# Varying a nanobody against a bacterial damage-inducible protein

Our target is a bacterial damage-inducible protein, or possibly one domain of it. The site we are looking at combines its N-terminal tail and first strand with the sides of two helices.

Here is the target's sequence: MRSIRYSTKFKKNLELMIRRGKDVETIKVVIAALAEGRMLDRKYKDHALTGNFVGFRDCHIEPDWILIYRIEDEILYLEKTGTHSDLFR

And here is our starting binder, a nanobody: QLQLVETGGGLVKPGGSLRLSCVVSGFTSRFYTLAWVRQAPGKELEWVSSIDSLIGITYYEDSVKGRFTISTDNAKNTLYLQMSSLKPEDTAVYYCARDEDTDGVFDYWGQGTQVTVSS

Co-folded model of the target and the binder:
């Protein structure tokens, strides 16, 4: 079971997604699985990032709802969340 | 003003149960961790259990797993610790604590409540 850390950016990102009407329960399912060390269902397309983002992982809460996270020393760091446009423009 | 107030401590026989409560007031963020931390006579502080505010995932120190249950009632702003199968080694002052920045550092502490497990 991993401890969870919420970055300042993640907090703001999630509040924005909630204001847009996204169901927070959807991302909670994914975060819970990650904190417990369970494999994510293939539909979440979880994968490691490369290049300037080595060490981070990307998974898709929904097709256009991304969670950027990393795991270090039994800590789950939630770094960013949002649409592709929000995170990669 | 931010306050944490623990209640529910007392004297109980080995194998008994107690439920600790902590009323939490004066905060506005949805991102925090609430915890129970205990200190036995002559010992250092020992983390017992935590609950994450957003996800509700619970964490337990190994010696209390299966015996203690942490929970919250957000409508009452209250944190609970249900303790069962109590042992003499559970004797301690139990503190409620809050990690406001989710950085692993407890920023706010209650005054503590004494739990004594004795024949």

All the structures and binding effects that follow, however plausible, are computed and not measured. We take the candidates in turn, each a single change to the running best.

## R30->H

Following R30->H, the complex shows impaired predicted binding. In the binder's CDR1 loop, R30 lies against the target's E15 and forms a salt bridge with it. The histidine variant cannot be placed reliably, but a shorter, mostly neutral side chain would probably give up that charge pairing.

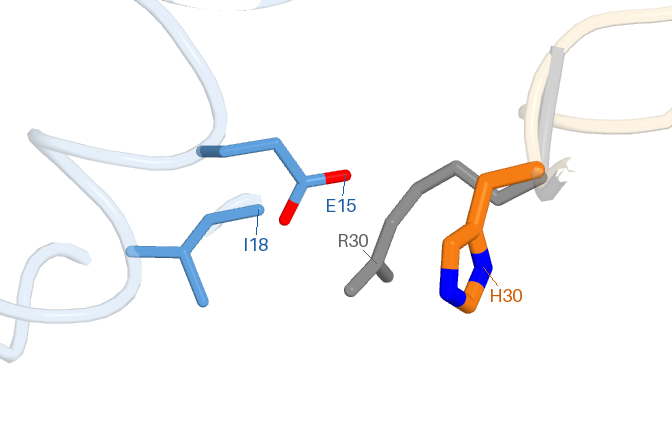
R30->H is overlaid on the earlier pose, with the old side chain gray, the new one orange, and the target's E15 and I18 blue. Throughout, dashed lines are the polar contacts of just the one model drawn; only those that persist from model to model count as bonds in the text.

## L54->I

L54->I: a worse binder, by prediction. L54, in CDR2, touches the target's Y6 and L14, while its backbone hydrogen-bonds to the target's K28. We have no dependable structure with isoleucine, though branching closer to the backbone may spoil the fit.

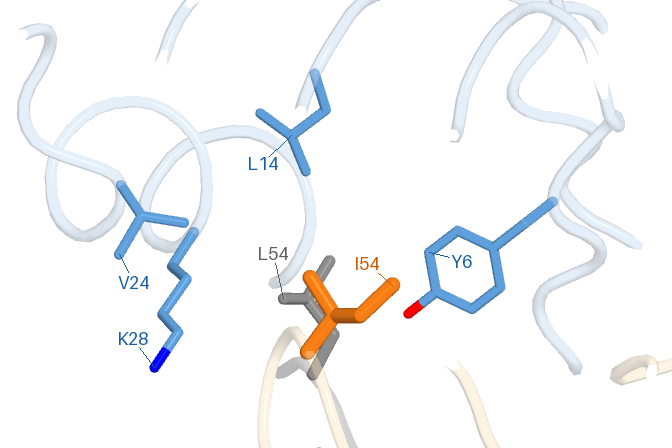
L54->I is shown among the target's Y6, L14, V24 and K28.

## D101->L

Of the running best and the D101->L variant, the better predicted binder is the variant. The aspartate, in CDR3, only grazes the target's K11. With leucine, the backbone here hydrogen-bonds to that lysine. Next door, the binder's T102 gains packing and a hydrogen bond with it too, and bonds to the backbone of the target's Y6.

So the benefit seems to come from how the loop settles, more than from leucine's own side-chain contacts. We carry L101 forward.

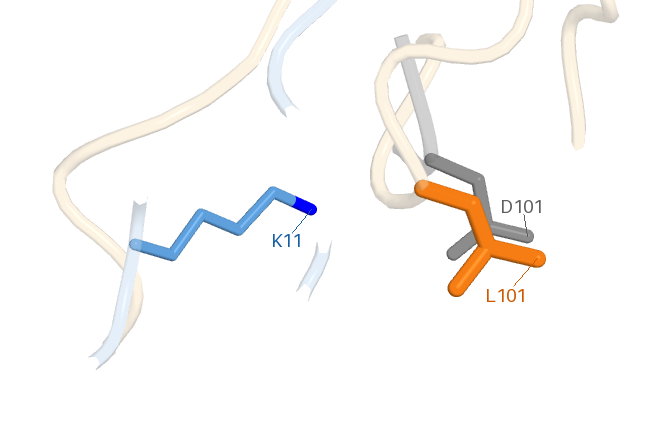
D101->L appears beside the target's K11.

## F31->I

Bearing F31->I, the binder is expected to hold the target with about the same strength. F31, in CDR1, rests against the target's Y6, K11, L14 and E15. Isoleucine keeps Y6 and K11 but trades L14 and E15 for F10. Elsewhere, the binder's I57 reaches the target's I4, while its Y59 lets go of the target's M1 and R2. Gains and losses apparently balance, and we keep F31.

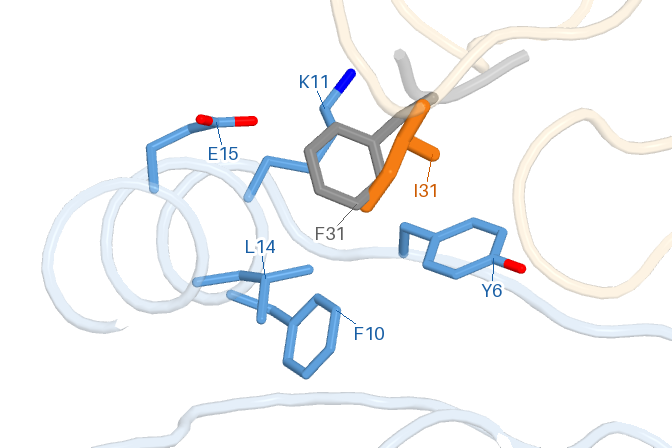
F31->I is drawn with the target's Y6, F10, K11, L14 and E15.

## T102->G

Following T102->G, modelled binding is severely impaired. This CDR3 threonine nestles against the target's Y6 and K11, hydrogen-bonding to the tyrosine's backbone and to the lysine. The variant's position is uncertain, but glycine removes the side chain and probably loosens the loop as well.

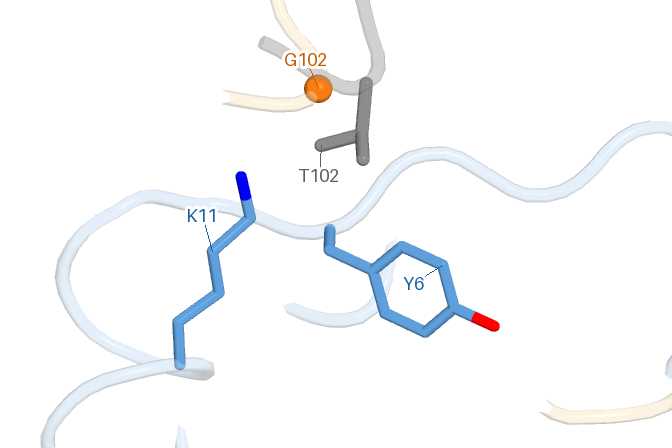
T102->G is shown next to the target's Y6 and K11.

## F31->M

F31->M: a better predicted binder. Methionine keeps phenylalanine's contacts with the target's Y6, K11 and L14, gives up E15 and adds F10, and its backbone now hydrogen-bonds to K11. A flexible, nonpolar chain can plausibly reach F10 without leaving L14.

The CDR3 contacts shift too. The backbones of the binder's E100 and D103 bond to the target's K11 and R5, respectively, while its L101 and T102 lose their bonds to that lysine. In CDR2, Y59 loses touch with the target's S3. The running best now carries M31 and L101.

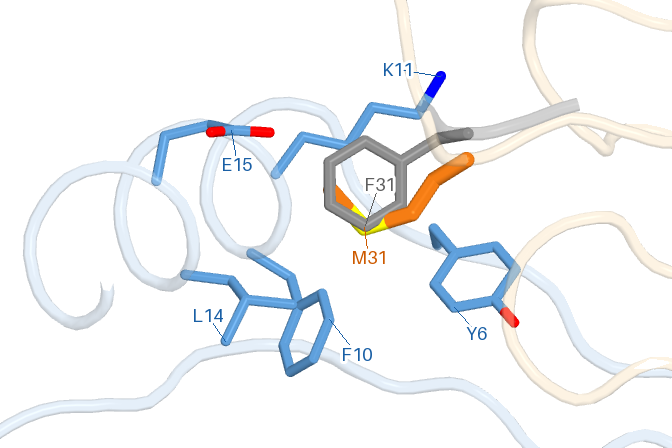
F31->M appears among the target's Y6, F10, K11, L14 and E15.

## I55->Q

Between the running best and the I55->Q variant, the prediction favors the running best by far. I55, in CDR2, sits on a largely nonpolar patch formed by the target's I4, K28, I31 and A32. Glutamine yields no trustworthy pose, and burying its polar amide there would likely be costly.

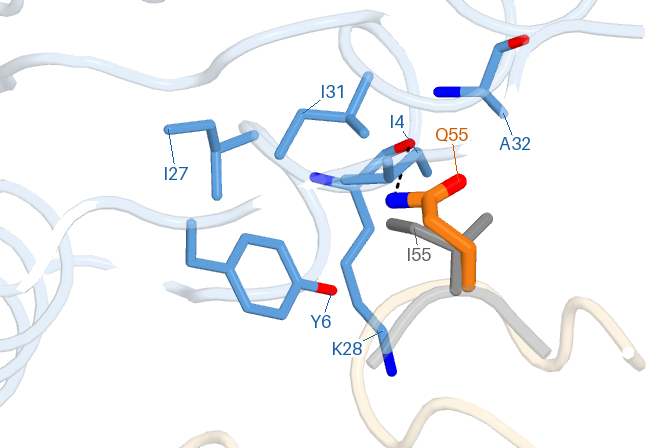
I55->Q is drawn with target residues including I4, K28, I31 and A32.

## D52->A

Bearing D52->A, the binder is predicted to bind much less strongly. D52, in CDR2, touches the target's Y6 and hydrogen-bonds to it. We cannot say where the variant sits, but alanine's methyl group has no way to make that bond.

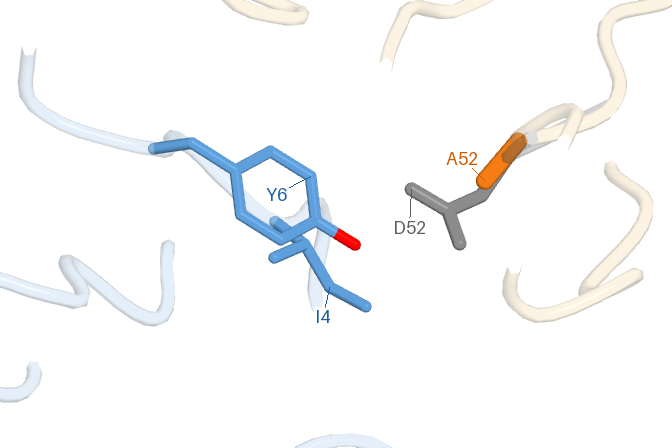
D52->A is laid onto the earlier pose near the target's I4 and Y6.

## D52->S

Following D52->S, computed binding is greatly impaired, and the pose is unresolved. Serine can form hydrogen bonds, but it is shorter than aspartate and uncharged. That suggests the bond to the target's Y6 depends on the carboxylate's reach or charge.

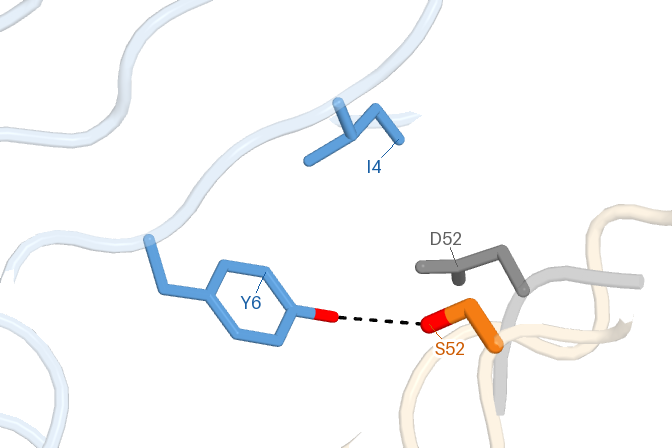
D52->S is shown beside the target's I4 and Y6.

## R30->K

R30->K: a far worse binder in the prediction. In the running best, R30 lies along the target's E15 and I18 and keeps its salt bridge to E15. Lysine preserves the charge, yet gives no reliable placement. Arginine's length and flat guanidinium group may therefore matter too.

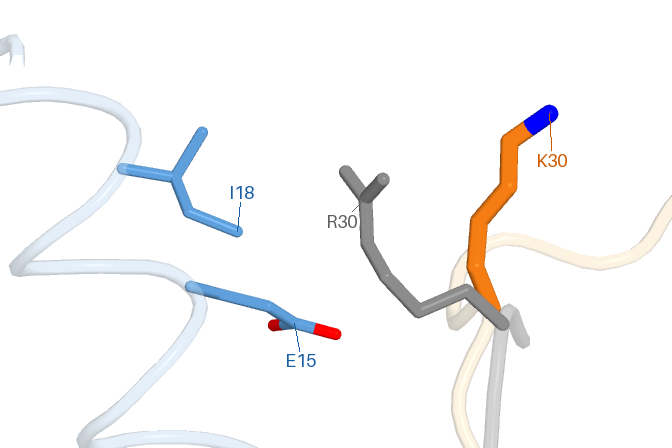
R30->K appears with the target's E15 and I18.

## T102->E

Of the running best and the T102->E variant, the running best is expected to bind far better. The binder's T102 still rests on the target's Y6 and bonds to its backbone. Glutamate's contacts are unknown, but it may be too long and too charged to sit so close to the strand.

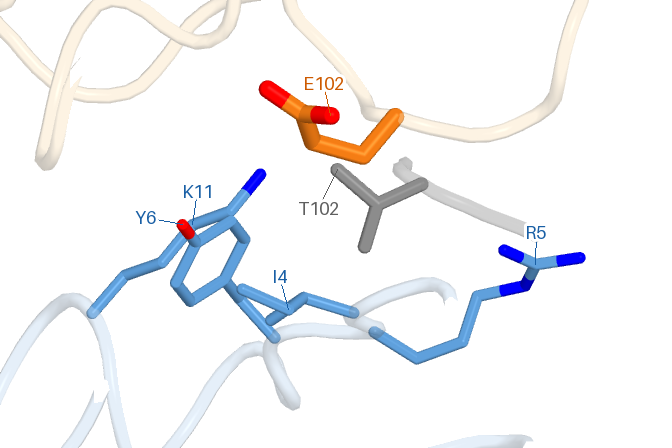
T102->E is drawn near the target's I4, R5, Y6 and K11.

## D52->F

Bearing D52->F, the binder has a much weaker predicted hold on the target. You might imagine the ring stacking on the target's Y6, but no convincing arrangement emerges. Phenylalanine cannot supply aspartate's hydrogen bond, and it may also crowd the site.

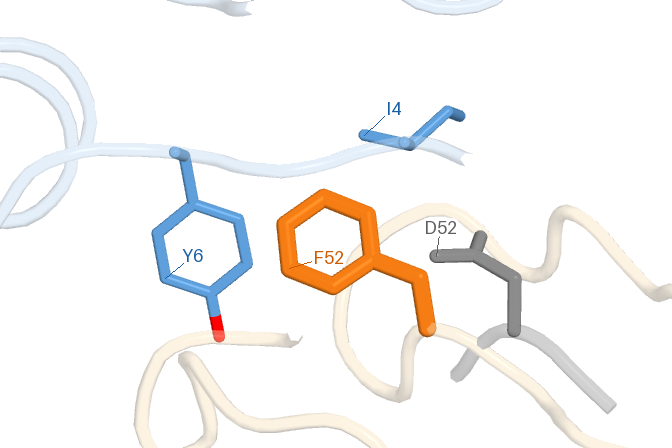
D52->F is shown with the target's I4 and Y6.

## I57->T

Following I57->T, the modelled complex shows impaired binding. Both side chains touch the target's M1 from CDR2, so that contact alone does not explain the result. Nearby, however, the binder's L54 loses its backbone bond to the target's K28. Perhaps the smaller, more polar threonine lets the loop shift.

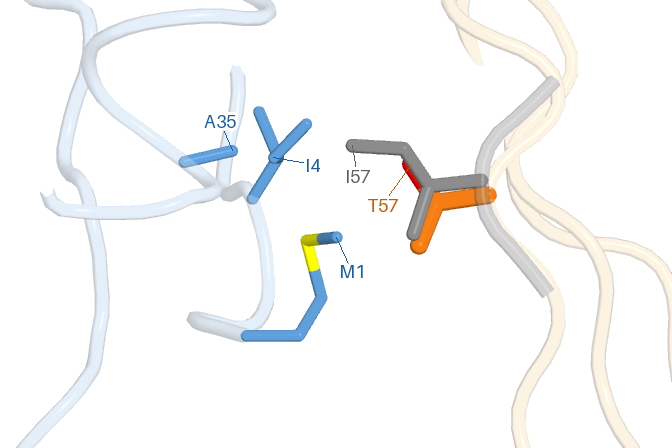
I57->T appears near the target's M1, I4 and A35.

## M31->K

M31->K: a much poorer binder, as computed. The binder's M31 is tucked among the target's Y6, F10, K11 and L14. Lysine is also long and flexible, but would bring a positive charge into mostly nonpolar surroundings, beside another lysine. Without a reliable pose, that explanation remains an inference.

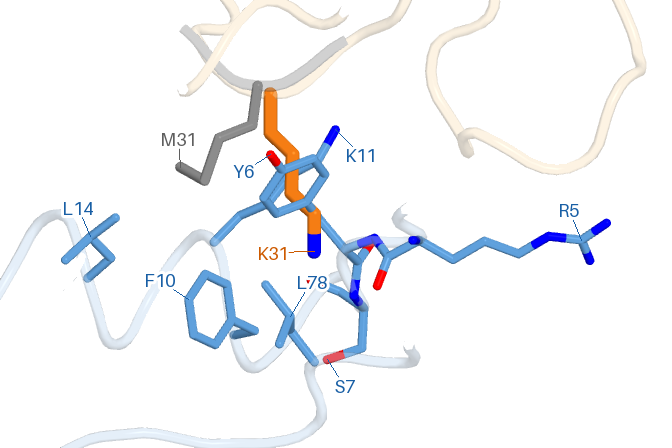
M31->K is overlaid on the earlier pose among target residues including Y6, F10, K11 and L14.

## E100->R

Of the running best and the E100->R variant, the stronger predicted binder is the running best, by a wide margin. E100, in CDR3, bonds to the target's K11 through its backbone, which arginine could in principle do too. The variant's pose is uncertain, but reversing the charge may repel that lysine or reshape the loop.

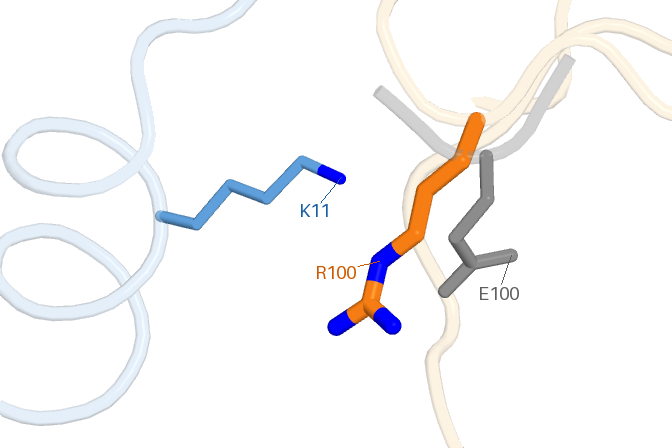
E100->R is laid onto the earlier pose beside the target's K11.

## M31->V

Bearing M31->V, the binder is expected to bind far less strongly. Valine still touches the target's Y6 and K11, but loses F10, L14 and the backbone bond to K11. The binder's Y59 also leaves the target's M1 and R2 for S3, while its L54 and I57 pick up the target's L14 and I4, respectively.

Recall that isoleucine came with similar losses at the binder's Y59 and no clear penalty. The likelier problem is reach: phenylalanine, isoleucine and methionine each touch the target's F10, L14 or both, and valine touches neither.

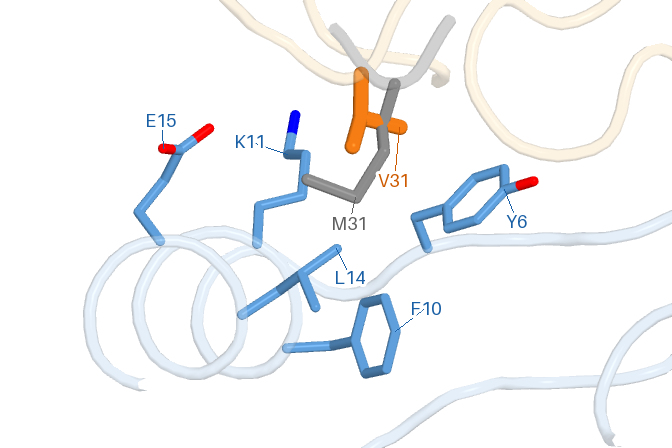
M31->V is drawn among the target's Y6, F10, K11, L14 and E15.

## T102->Y

Following T102->Y, predicted binding falls sharply. We cannot locate the tyrosine with confidence, but its bulky ring probably cannot reproduce threonine's close fit against the target's Y6 or the bond to that residue's backbone.

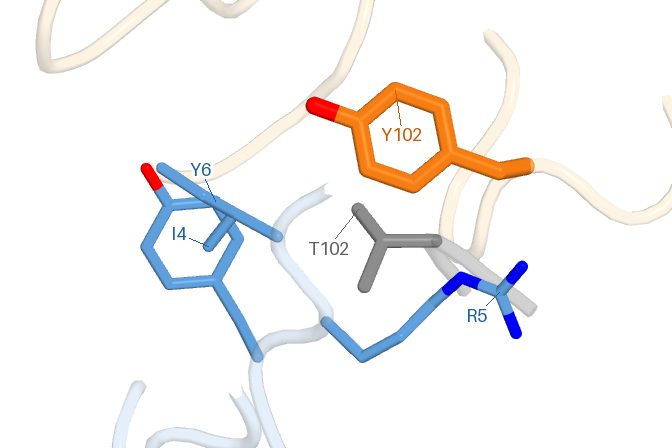
T102->Y is shown near the target's I4, R5 and Y6.

## D101->L with F31->M

The best design overall carries D101->L and F31->M. It is predicted to bind far better than the start, with moderate confidence in the modelled interface.

Here is its sequence: QLQLVETGGGLVKPGGSLRLSCVVSGFTSRMYTLAWVRQAPGKELEWVSSIDSLIGITYYEDSVKGRFTISTDNAKNTLYLQMSSLKPEDTAVYYCARDELTDGVFDYWGQGTQVTVSS

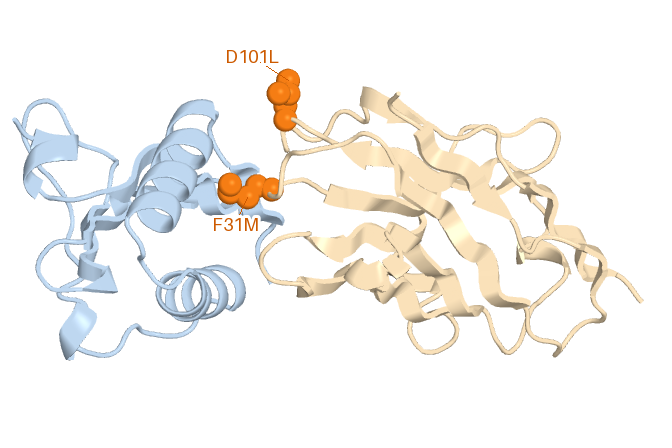
The whole complex shows the target in pale blue and the binder in pale orange, with the side chains from F31->M and D101->L as orange spheres.

So what does this target want from a binder? In CDR1, the predictions favor arginine at 30, paired with the target's E15, and a long, flexible, nonpolar side chain at 31 that reaches the target's F10 and L14. In CDR2, they favor aspartate at 52 for the target's Y6, with leucine at 54 and isoleucine at 55 and 57 for hydrophobic packing. The binder's Y59 meets the target's N-terminus, though we have not varied it.

In CDR3, they favor glutamate over arginine at 100, leucine over aspartate at 101, and a compact threonine at 102, in a loop that hydrogen-bonds to the target's R5, Y6 and K11.

They argue against positive charge at binder positions 31 and 100, a short side chain at 31, polar replacements at 55 and 57, and glycine or large residues at 102. Even conservative swaps, such as lysine at 30 or isoleucine at 54, come at a predicted cost.